# Nanobody design against Parabasalia Sm D2

The target was small nuclear ribonucleoprotein Sm D2 from Parabasalia, possibly a single domain of it. The site combined a patch of strands with a loop rich in proline and alanine and a stretch near the C-terminus.

Target sequence: MTEDPQPEDSMEPSEMTNLQTGPMAPIVKAVYDKEPLLIALRSNRKLYGYIKAVDRHWNMILEHVIEITPTPAKPGQPAAAPIQRRINRLFLRGDNVICIYPNPKPIENSA

Starting nanobody, 113 residues: EVQLVESGGGVVQPGGSLRLSCVASRITLGYSSMAWYRQTPGNQRDWLATIFPDIYRMYADSVKGRFTVSRDNAKNTVYLQMNSLRPEDTALYYCRDNDDKYWGQGTLVTVSS

Folding the sequences together gives this model.
Amino acid sequence: MTEDPQPEDSMEPSEMTNLQTGPMAPIVKAVYDKEPLLIALRSNRKLYGYIKAVDRHWNMILEHVIEITPTPAKPGQPAAAPIQRRINRLFLRGDNVICIYPNPKPIENSA
Amino acid sequence: EVQLVESGGGVVQPGGSLRLSCVASRITLGYSSMAWYRQTPGNQRDWLATIFPDIYRMYADSVKGRFTVSRDNAKNTVYLQMNSLRPEDTALYYCRDNDDKYWGQGTLVTVSS
């Protein structure tokens, strides 16, 4: 009997556990809890959505994403709404990520 | 079809506060990006604020710190809390569903002494 093919590749349980104890812990928790995150990109865009998978290099598979592109304000012109695009699934290279807001809070309001 | 009904407008003195409501039918606002706009006669509608699904919010610079957008998913309602009102805030205020691009009739806010 010949040897079977190796098991399908998947994230090992120990790799996820190691990420849970480091600076990625809040992100890993959001993945397990299926909570949305706000991700700031180098391209002056933000992604709001759900991380399905993440590795130690911040490469990500995202689902149910809203891509948010700010509309720059110009002097003397009224503000324009940000441009939104819905993306069902997205692979994101980690080197494009500036920061991630797990459980993003709105700008604090003042009276 | 989708209907958006704004309410809560009225006459208020400068420095006062009002809370506007936007109630939707036939869509679930909790999964939609909703926005507030305002318009004066002869001008385009100006964007004020957007609330994304969940809690992320964005504001125009002219209203940051004075206006707050929020929502109550159980009531299918989006709110605009307006504080420190000024005469230049006098306008017809609209809510809008970003995906369907519907406009309601608006609610009038007048800020005068």

All structures and binding effects described here came from computational prediction, not from laboratory measurement. Numbering runs sequentially along each chain, not by an antibody scheme.

Initially, the binder's CDR2 lay against target Leu38, Tyr48, Ile66 and Ile68 and reached Pro104 to Pro106. CDR1 and CDR3 made polar contacts with target Gln84 and Arg86, while the framework met target Pro78 to Pro82. Every variant was a mutated copy of the working design, the best so far, and was compared with it.

## The middle of CDR2

With p.Tyr56Glu and p.Arg57Leu in CDR2 and p.Asp99Leu in CDR3, the predicted effect was strongly negative. No reliable pose emerged. Binder Tyr56 had rested on target Leu38 and Ile68, Asp99 had formed a salt bridge with target Arg86, and Arg57 had made little contact. A charge facing hydrocarbon side chains and a lost ion pair were both plausible causes.

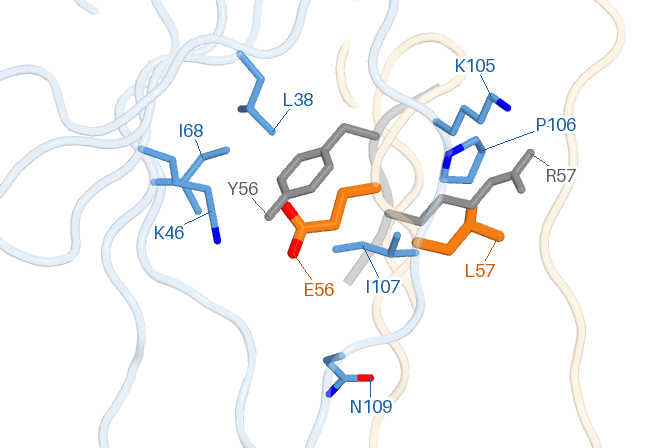
Close-up of p.Tyr56Glu and p.Arg57Leu near target Leu38, Ile68 and Pro106, with old side chains gray, new ones orange and target residues blue. In every panel, a dashed line is a polar contact in that particular model; a bond that most other predictions lack is treated as absent in the text.

Combining p.Asp54Glu, p.Tyr56Asp and p.Arg57Asp was predicted to be severely damaging. Binder Asp54 had lain against target Tyr48, but the variant could not be placed with confidence. An acid again replaced the ring at 56, and clustered carboxylates probably suited this largely nonpolar surface poorly.

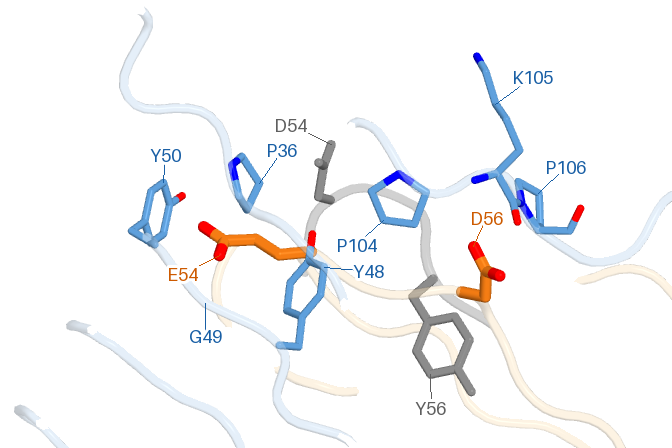
Mutations p.Asp54Glu and p.Tyr56Asp laid onto the earlier pose, near target Pro36, Tyr48 and Pro104.

The modelled interface improved with p.Asp54Gly and p.Arg57Glu, and this variant became the working design. Binder Gly54 only grazed target Tyr48, and Glu57 had no stable partner. The pose shifted, so that binder Ile55 left target Lys105 and gained packing and a backbone hydrogen bond with Asn103. Glycine may have let the loop settle, although neither mutation was tested alone.

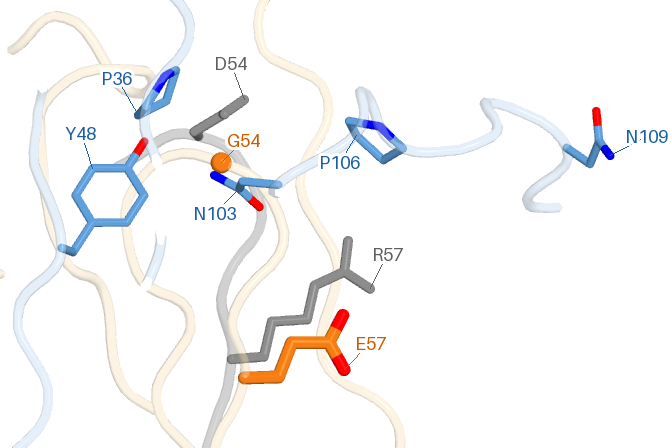
Mutations p.Asp54Gly and p.Arg57Glu with target Tyr48, Asn103 and Pro106.

## CDR2 against the strands and Pro82

The CDR2 mutation p.Phe52Ile was predicted to diminish binding. Isoleucine kept the contact with target Ile68 and added Tyr48, but the binder moved and its Ile55 went from target Asn103 back to Lys105. A branched side chain seemed an imperfect substitute for the flat ring.

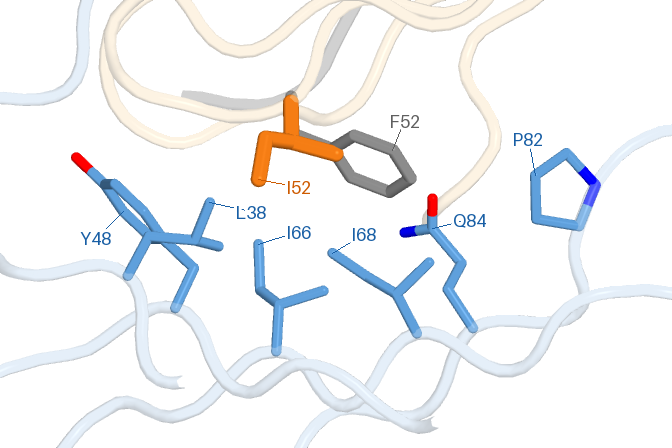
Mutation p.Phe52Ile among target Tyr48, Ile66 and Ile68.

A variant carrying p.Gly54Leu was far inferior by the score. Where glycine had scarcely met the target, leucine pressed against its Pro36. The pose changed, separating binder Ile55 from target Asn103 and binder Tyr56 from target Lys46. The added bulk, or the loss of glycine's backbone freedom, probably displaced the loop.

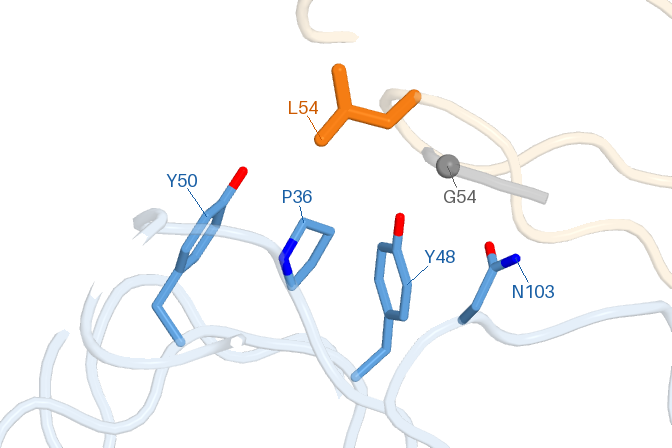
Mutation p.Gly54Leu beside target Pro36, Tyr48 and Asn103.

Together, p.Phe52Arg, p.Met58Ile and p.Asp99Ser were predicted to be highly damaging, leaving no trustworthy pose. Binder Phe52 had contacted target Ile68, Met58 had contacted Pro82, and Asp99 had bonded to Gln84 and Arg86. Arginine brought charge to a nonpolar contact and serine could not form a salt bridge, but their effects were inseparable.

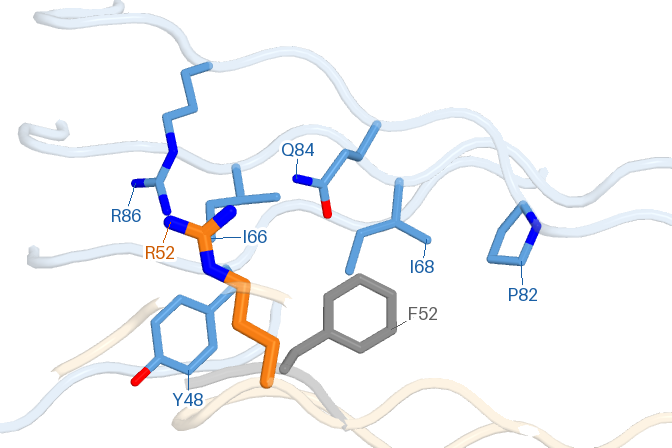
Mutation p.Phe52Arg laid onto the earlier pose, near target Tyr48, Ile68 and Gln84.

On its own, p.Met58Ile was predicted to be tolerated, with no real gain, and was not kept. Isoleucine still sat on target Pro82. In a shifted pose, binder Phe52 gained target Tyr48 and Ile66, while binder Ile55 lost its hydrogen bond to Asn103, among other exchanges. Either hydrophobic side chain apparently served here, which pointed to the other mutations in the preceding variant.

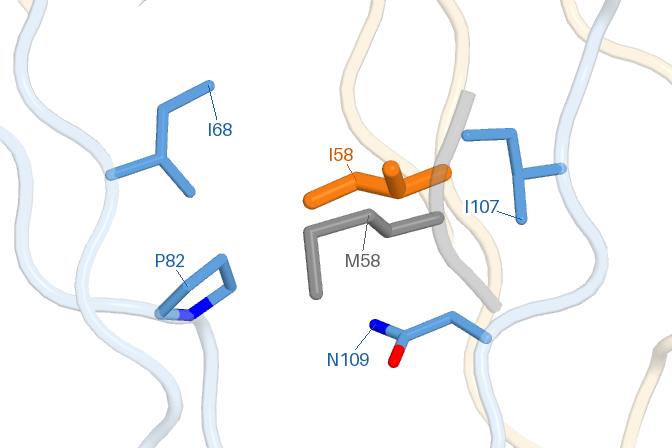
Mutation p.Met58Ile with target Ile68, Pro82 and Ile107.

## CDR1, CDR2 and the C-terminal stretch

The combination of p.Tyr31Gly in CDR1, p.Tyr56Leu in CDR2 and p.Asn98Glu in CDR3 was predicted to boost binding, and all three were carried forward. Binder Gly31 preserved the backbone hydrogen bond to target Arg86, and position 98 remained peripheral. Leu56 kept target Leu38 and exchanged Lys46 and Ile68 for Tyr48, Pro104 and Ile107. As the pose shifted, binder Ile55 left target Asn103, while framework Gln44 reached Pro78 and Trp47 formed a backbone hydrogen bond with Ala79. Leucine plausibly fitted between the strands and the C-terminal stretch, but its share of the gain was not isolated.

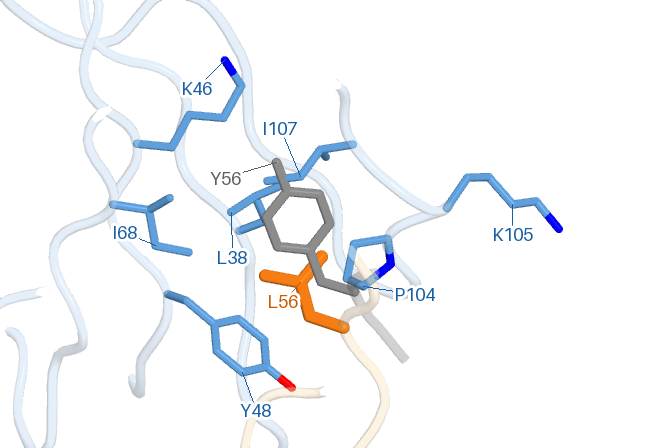
Mutation p.Tyr56Leu among target Leu38, Tyr48, Pro104 and Ile107.

For p.Ile55Gly the predicted effect was positive, making this the new working design. Binder Ile55 had touched target Pro104 and hydrogen bonded to Tyr48 through its backbone, whereas glycine hardly touched the target. The backbone bonds to Tyr48 from binder positions 53 and 55 gave way to one from Gly54, and binder Asp99 lost its bond to target Gln84. The lost contacts did not explain the gain; adjacent glycines may have eased the turn.

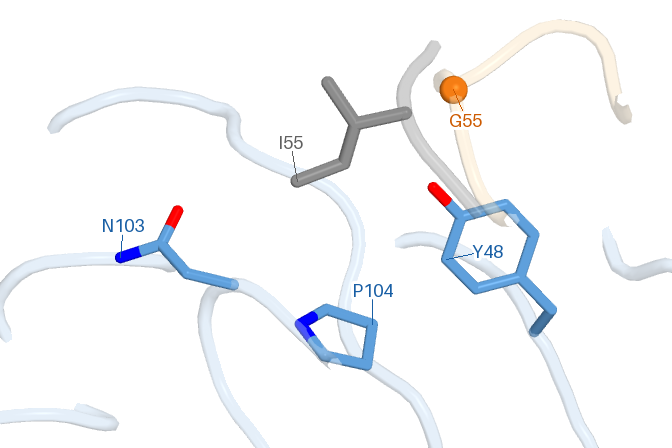
Mutation p.Ile55Gly near target Tyr48, Asn103 and Pro104.

The modelled interface deteriorated under p.Gly31Leu, p.Phe52Leu and p.Leu56Phe. Binder position 31 lost its bond to target Arg86, Leu52 no longer reached Ile68 or Gln84, and Phe56 traded Ile107 for Ile68 and lost a backbone bond to Tyr48. Binder Glu57 and Met58 also let go of target Ile107. All the replacements were hydrophobic, suggesting that shape mattered too.

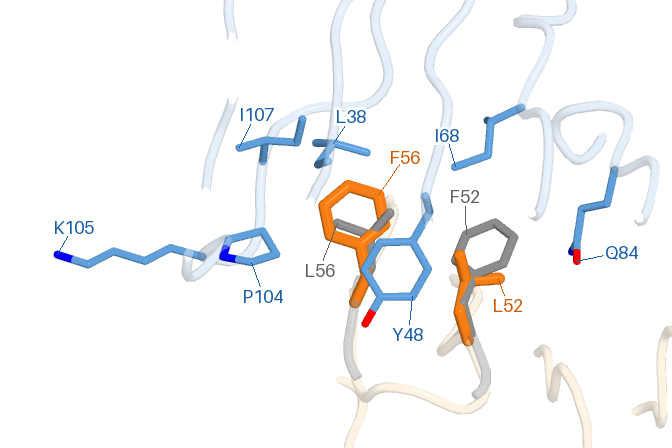
Mutations p.Leu56Phe and p.Phe52Leu with target Leu38, Tyr48, Ile68 and Ile107.

## The flanks and tip of CDR2

Introducing p.Met58Ser was predicted to diminish binding sharply. By this stage binder Met58 spanned target Ile68, Pro82, Ile107 and Asn109. Serine retained only Ile107, adding a hydrogen bond to its backbone. That bond apparently could not replace a larger hydrophobic side chain.

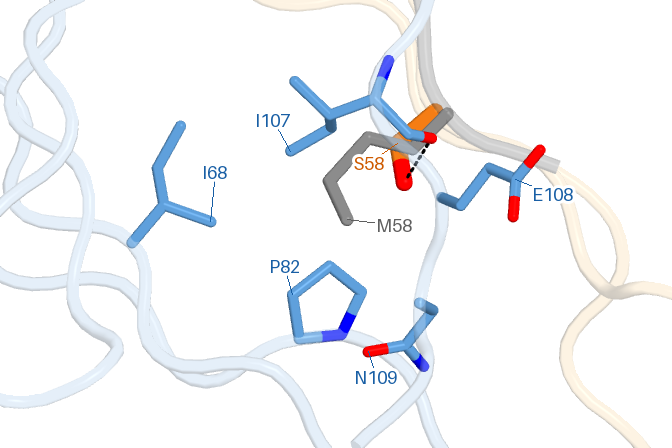
Mutation p.Met58Ser among target Ile68, Pro82, Ile107 and Asn109.

The variant with p.Ser33Ala in CDR1 and p.Gly55Tyr was inferior by the score. Alanine lacked the hydroxyl that had bonded to target Gln84. Binder Tyr55 lay against target Asn103 and Pro104 and bonded to Tyr48 and the Pro102 backbone, while the bond from binder Gly54 to Tyr48 reverted to Pro53. Either mutation could have been responsible, though the loop's bonding again resembled that seen with Ile55.

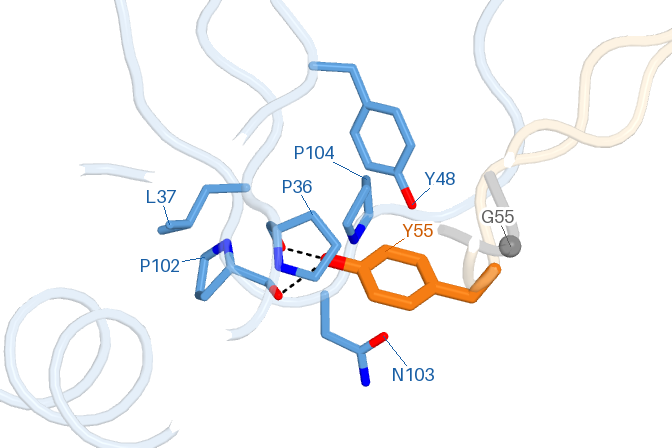
Mutation p.Gly55Tyr beside target Tyr48, Pro102, Asn103 and Pro104.

Pairing p.Phe52Tyr with p.Met58Asp had a strongly negative predicted effect, and no dependable pose was found. Binder Phe52 had covered target Tyr48, Ile66, Ile68 and Gln84. Both mutations put polar groups into mostly nonpolar surroundings. The serine result made the loss of Met58 a likely contributor, leaving the effect of tyrosine unresolved.

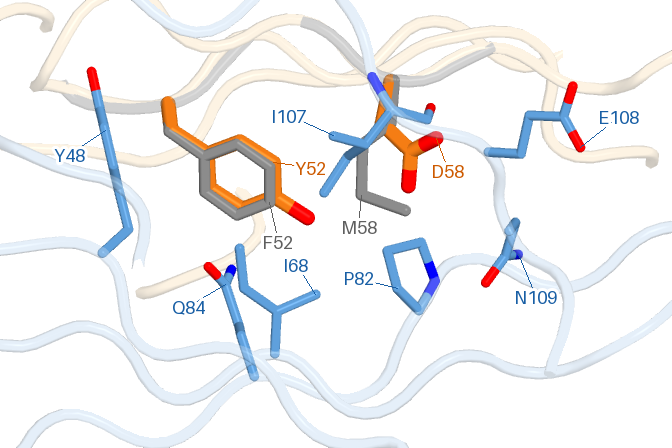
Mutations p.Phe52Tyr and p.Met58Asp laid onto the earlier pose, near target Tyr48, Ile68, Pro82 and Ile107.

## The edges at Arg86 and Pro106

In CDR3, p.Asp99Asn left the modelled interface about as good as before and was not adopted. The salt bridge to target Arg86 became a hydrogen bond with packing, and binder Gly31 lost its own bond to that arginine. A neutral polar partner therefore seemed sufficient.

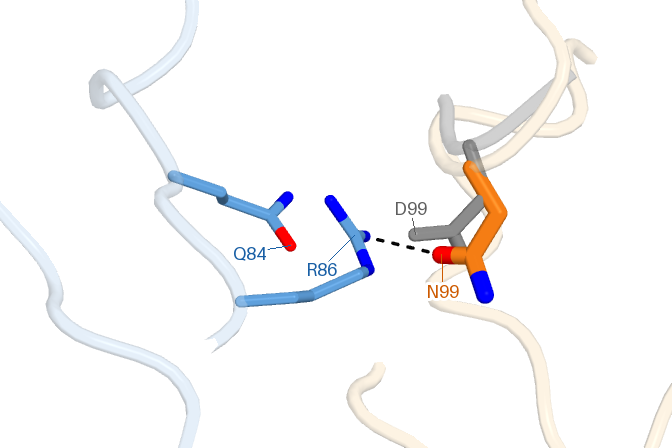
Mutation p.Asp99Asn with target Gln84 and Arg86.

The CDR2 mutation p.Tyr59Phe was predicted to be neutral, so tyrosine stayed. Both rings rested on target Pro106, suggesting that the hydroxyl contributed little.

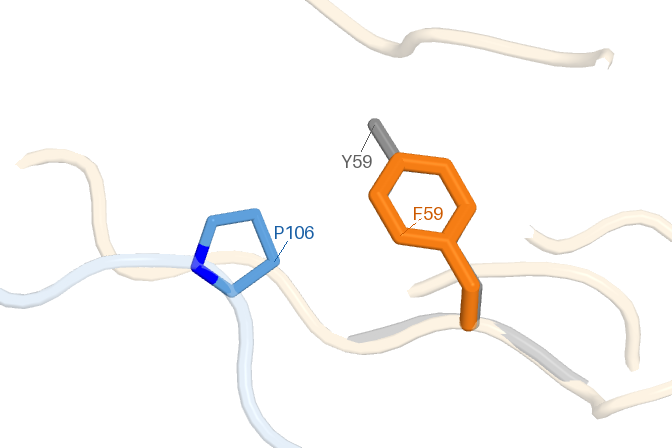
Mutation p.Tyr59Phe against target Pro106.

## Around Tyr48 and Ile107

With p.Ser33Ala, p.Gly54Arg and p.Met58Ile, the modelled interface deteriorated drastically and had no credible pose. Binder Ser33 had bonded to target Gln84 and the Gly54 backbone to Tyr48. Arginine at 54 was a reasonable suspect, given the leucine result. However, isoleucine at 58 had been tolerated only in an earlier pose, before that position reached target Ile107.

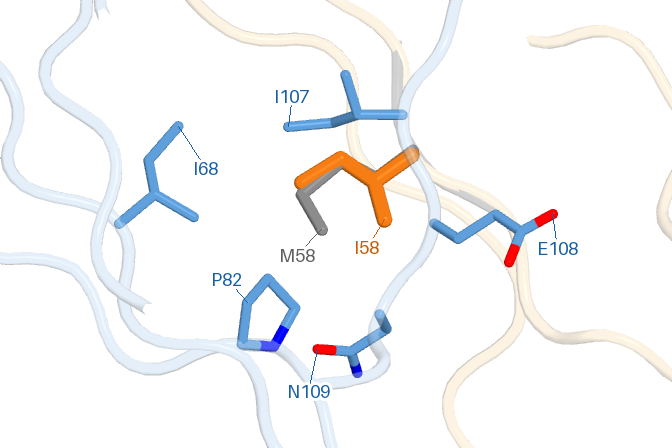
Mutation p.Met58Ile laid onto the earlier pose, near target Ile68, Pro82 and Ile107.

Retested in the newer working design, p.Phe52Ile again had a negative predicted effect. Isoleucine touched the same target residues as the ring: Tyr48, Ile66, Ile68 and Gln84. Binder Tyr59 gained a backbone bond to target Ile107, and Met58 lost Asn109. These contacts offered no clear explanation.

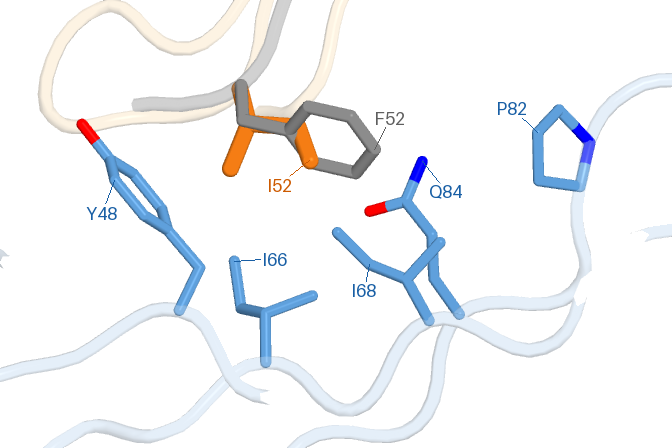
Mutation p.Phe52Ile with target Tyr48, Ile66, Ile68 and Gln84.

A variant bearing p.Gly54Asp, p.Leu56Ser and p.Glu57Thr was far inferior by the score, and its placement was uncertain. Binder Gly54 had bonded to target Tyr48, Leu56 had nestled among Leu38, Tyr48, Pro104 and Ile107, and Glu57 had touched Pro106 and paired backbones with Ile107. Aspartate at 54 had been workable in the starting design, so the small polar residue at 56 was perhaps the greater problem.

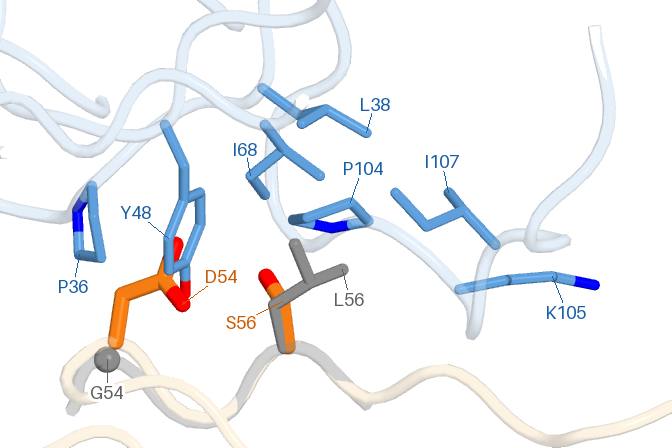
Mutations p.Leu56Ser and p.Gly54Asp laid onto the earlier pose, near target Leu38, Tyr48 and Ile107.

## The overall best design

The best design carried p.Tyr31Gly, p.Asp54Gly, p.Ile55Gly, p.Tyr56Leu, p.Arg57Glu and p.Asn98Glu. It was far superior to the start by the score, and its interface was predicted with confidence.

Final sequence: EVQLVESGGGVVQPGGSLRLSCVASRITLGGSSMAWYRQTPGNQRDWLATIFPGGLEMYADSVKGRFTVSRDNAKNTVYLQMNSLRPEDTALYYCRDEDDKYWGQGTLVTVSS

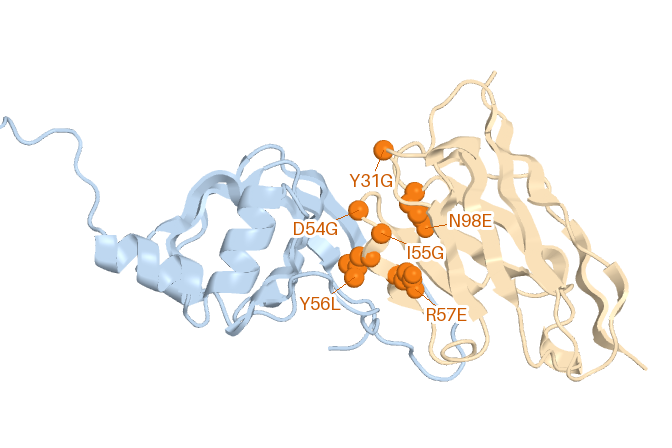
The whole final complex, with the target pale blue, the binder pale orange and side chains that differ from the start as orange spheres.

## What the target wants from a binder

The predictions favored a hydrophobic CDR2 face: phenylalanine at 52 over target Tyr48, Ile66 and Ile68, leucine at 56 between Leu38 and Ile107, and methionine at 58 reaching from Pro82 to Ile107. They also favored glycines at 54 and 55, with backbone hydrogen bonds from binder 54 and 56 to target Tyr48 and from 57 to Ile107.

Around that core, the modelled complex kept binder Ser33 on target Gln84 and accepted aspartate or asparagine at 99 against Arg86, and tyrosine or phenylalanine at 59 against Pro106. Framework Gln44, Asp46 and Trp47 held the target's Pro78 to Pro82 loop, and Lys64 paired with target Glu108, though none was mutated.

The predictions argued most directly against isoleucine at 52, leucine at 54 and serine at 58. On the evidence of combined mutations only, they also disfavored charges at 52, 56 or 58, serine at 56, and large side chains at 54 or 55 more generally.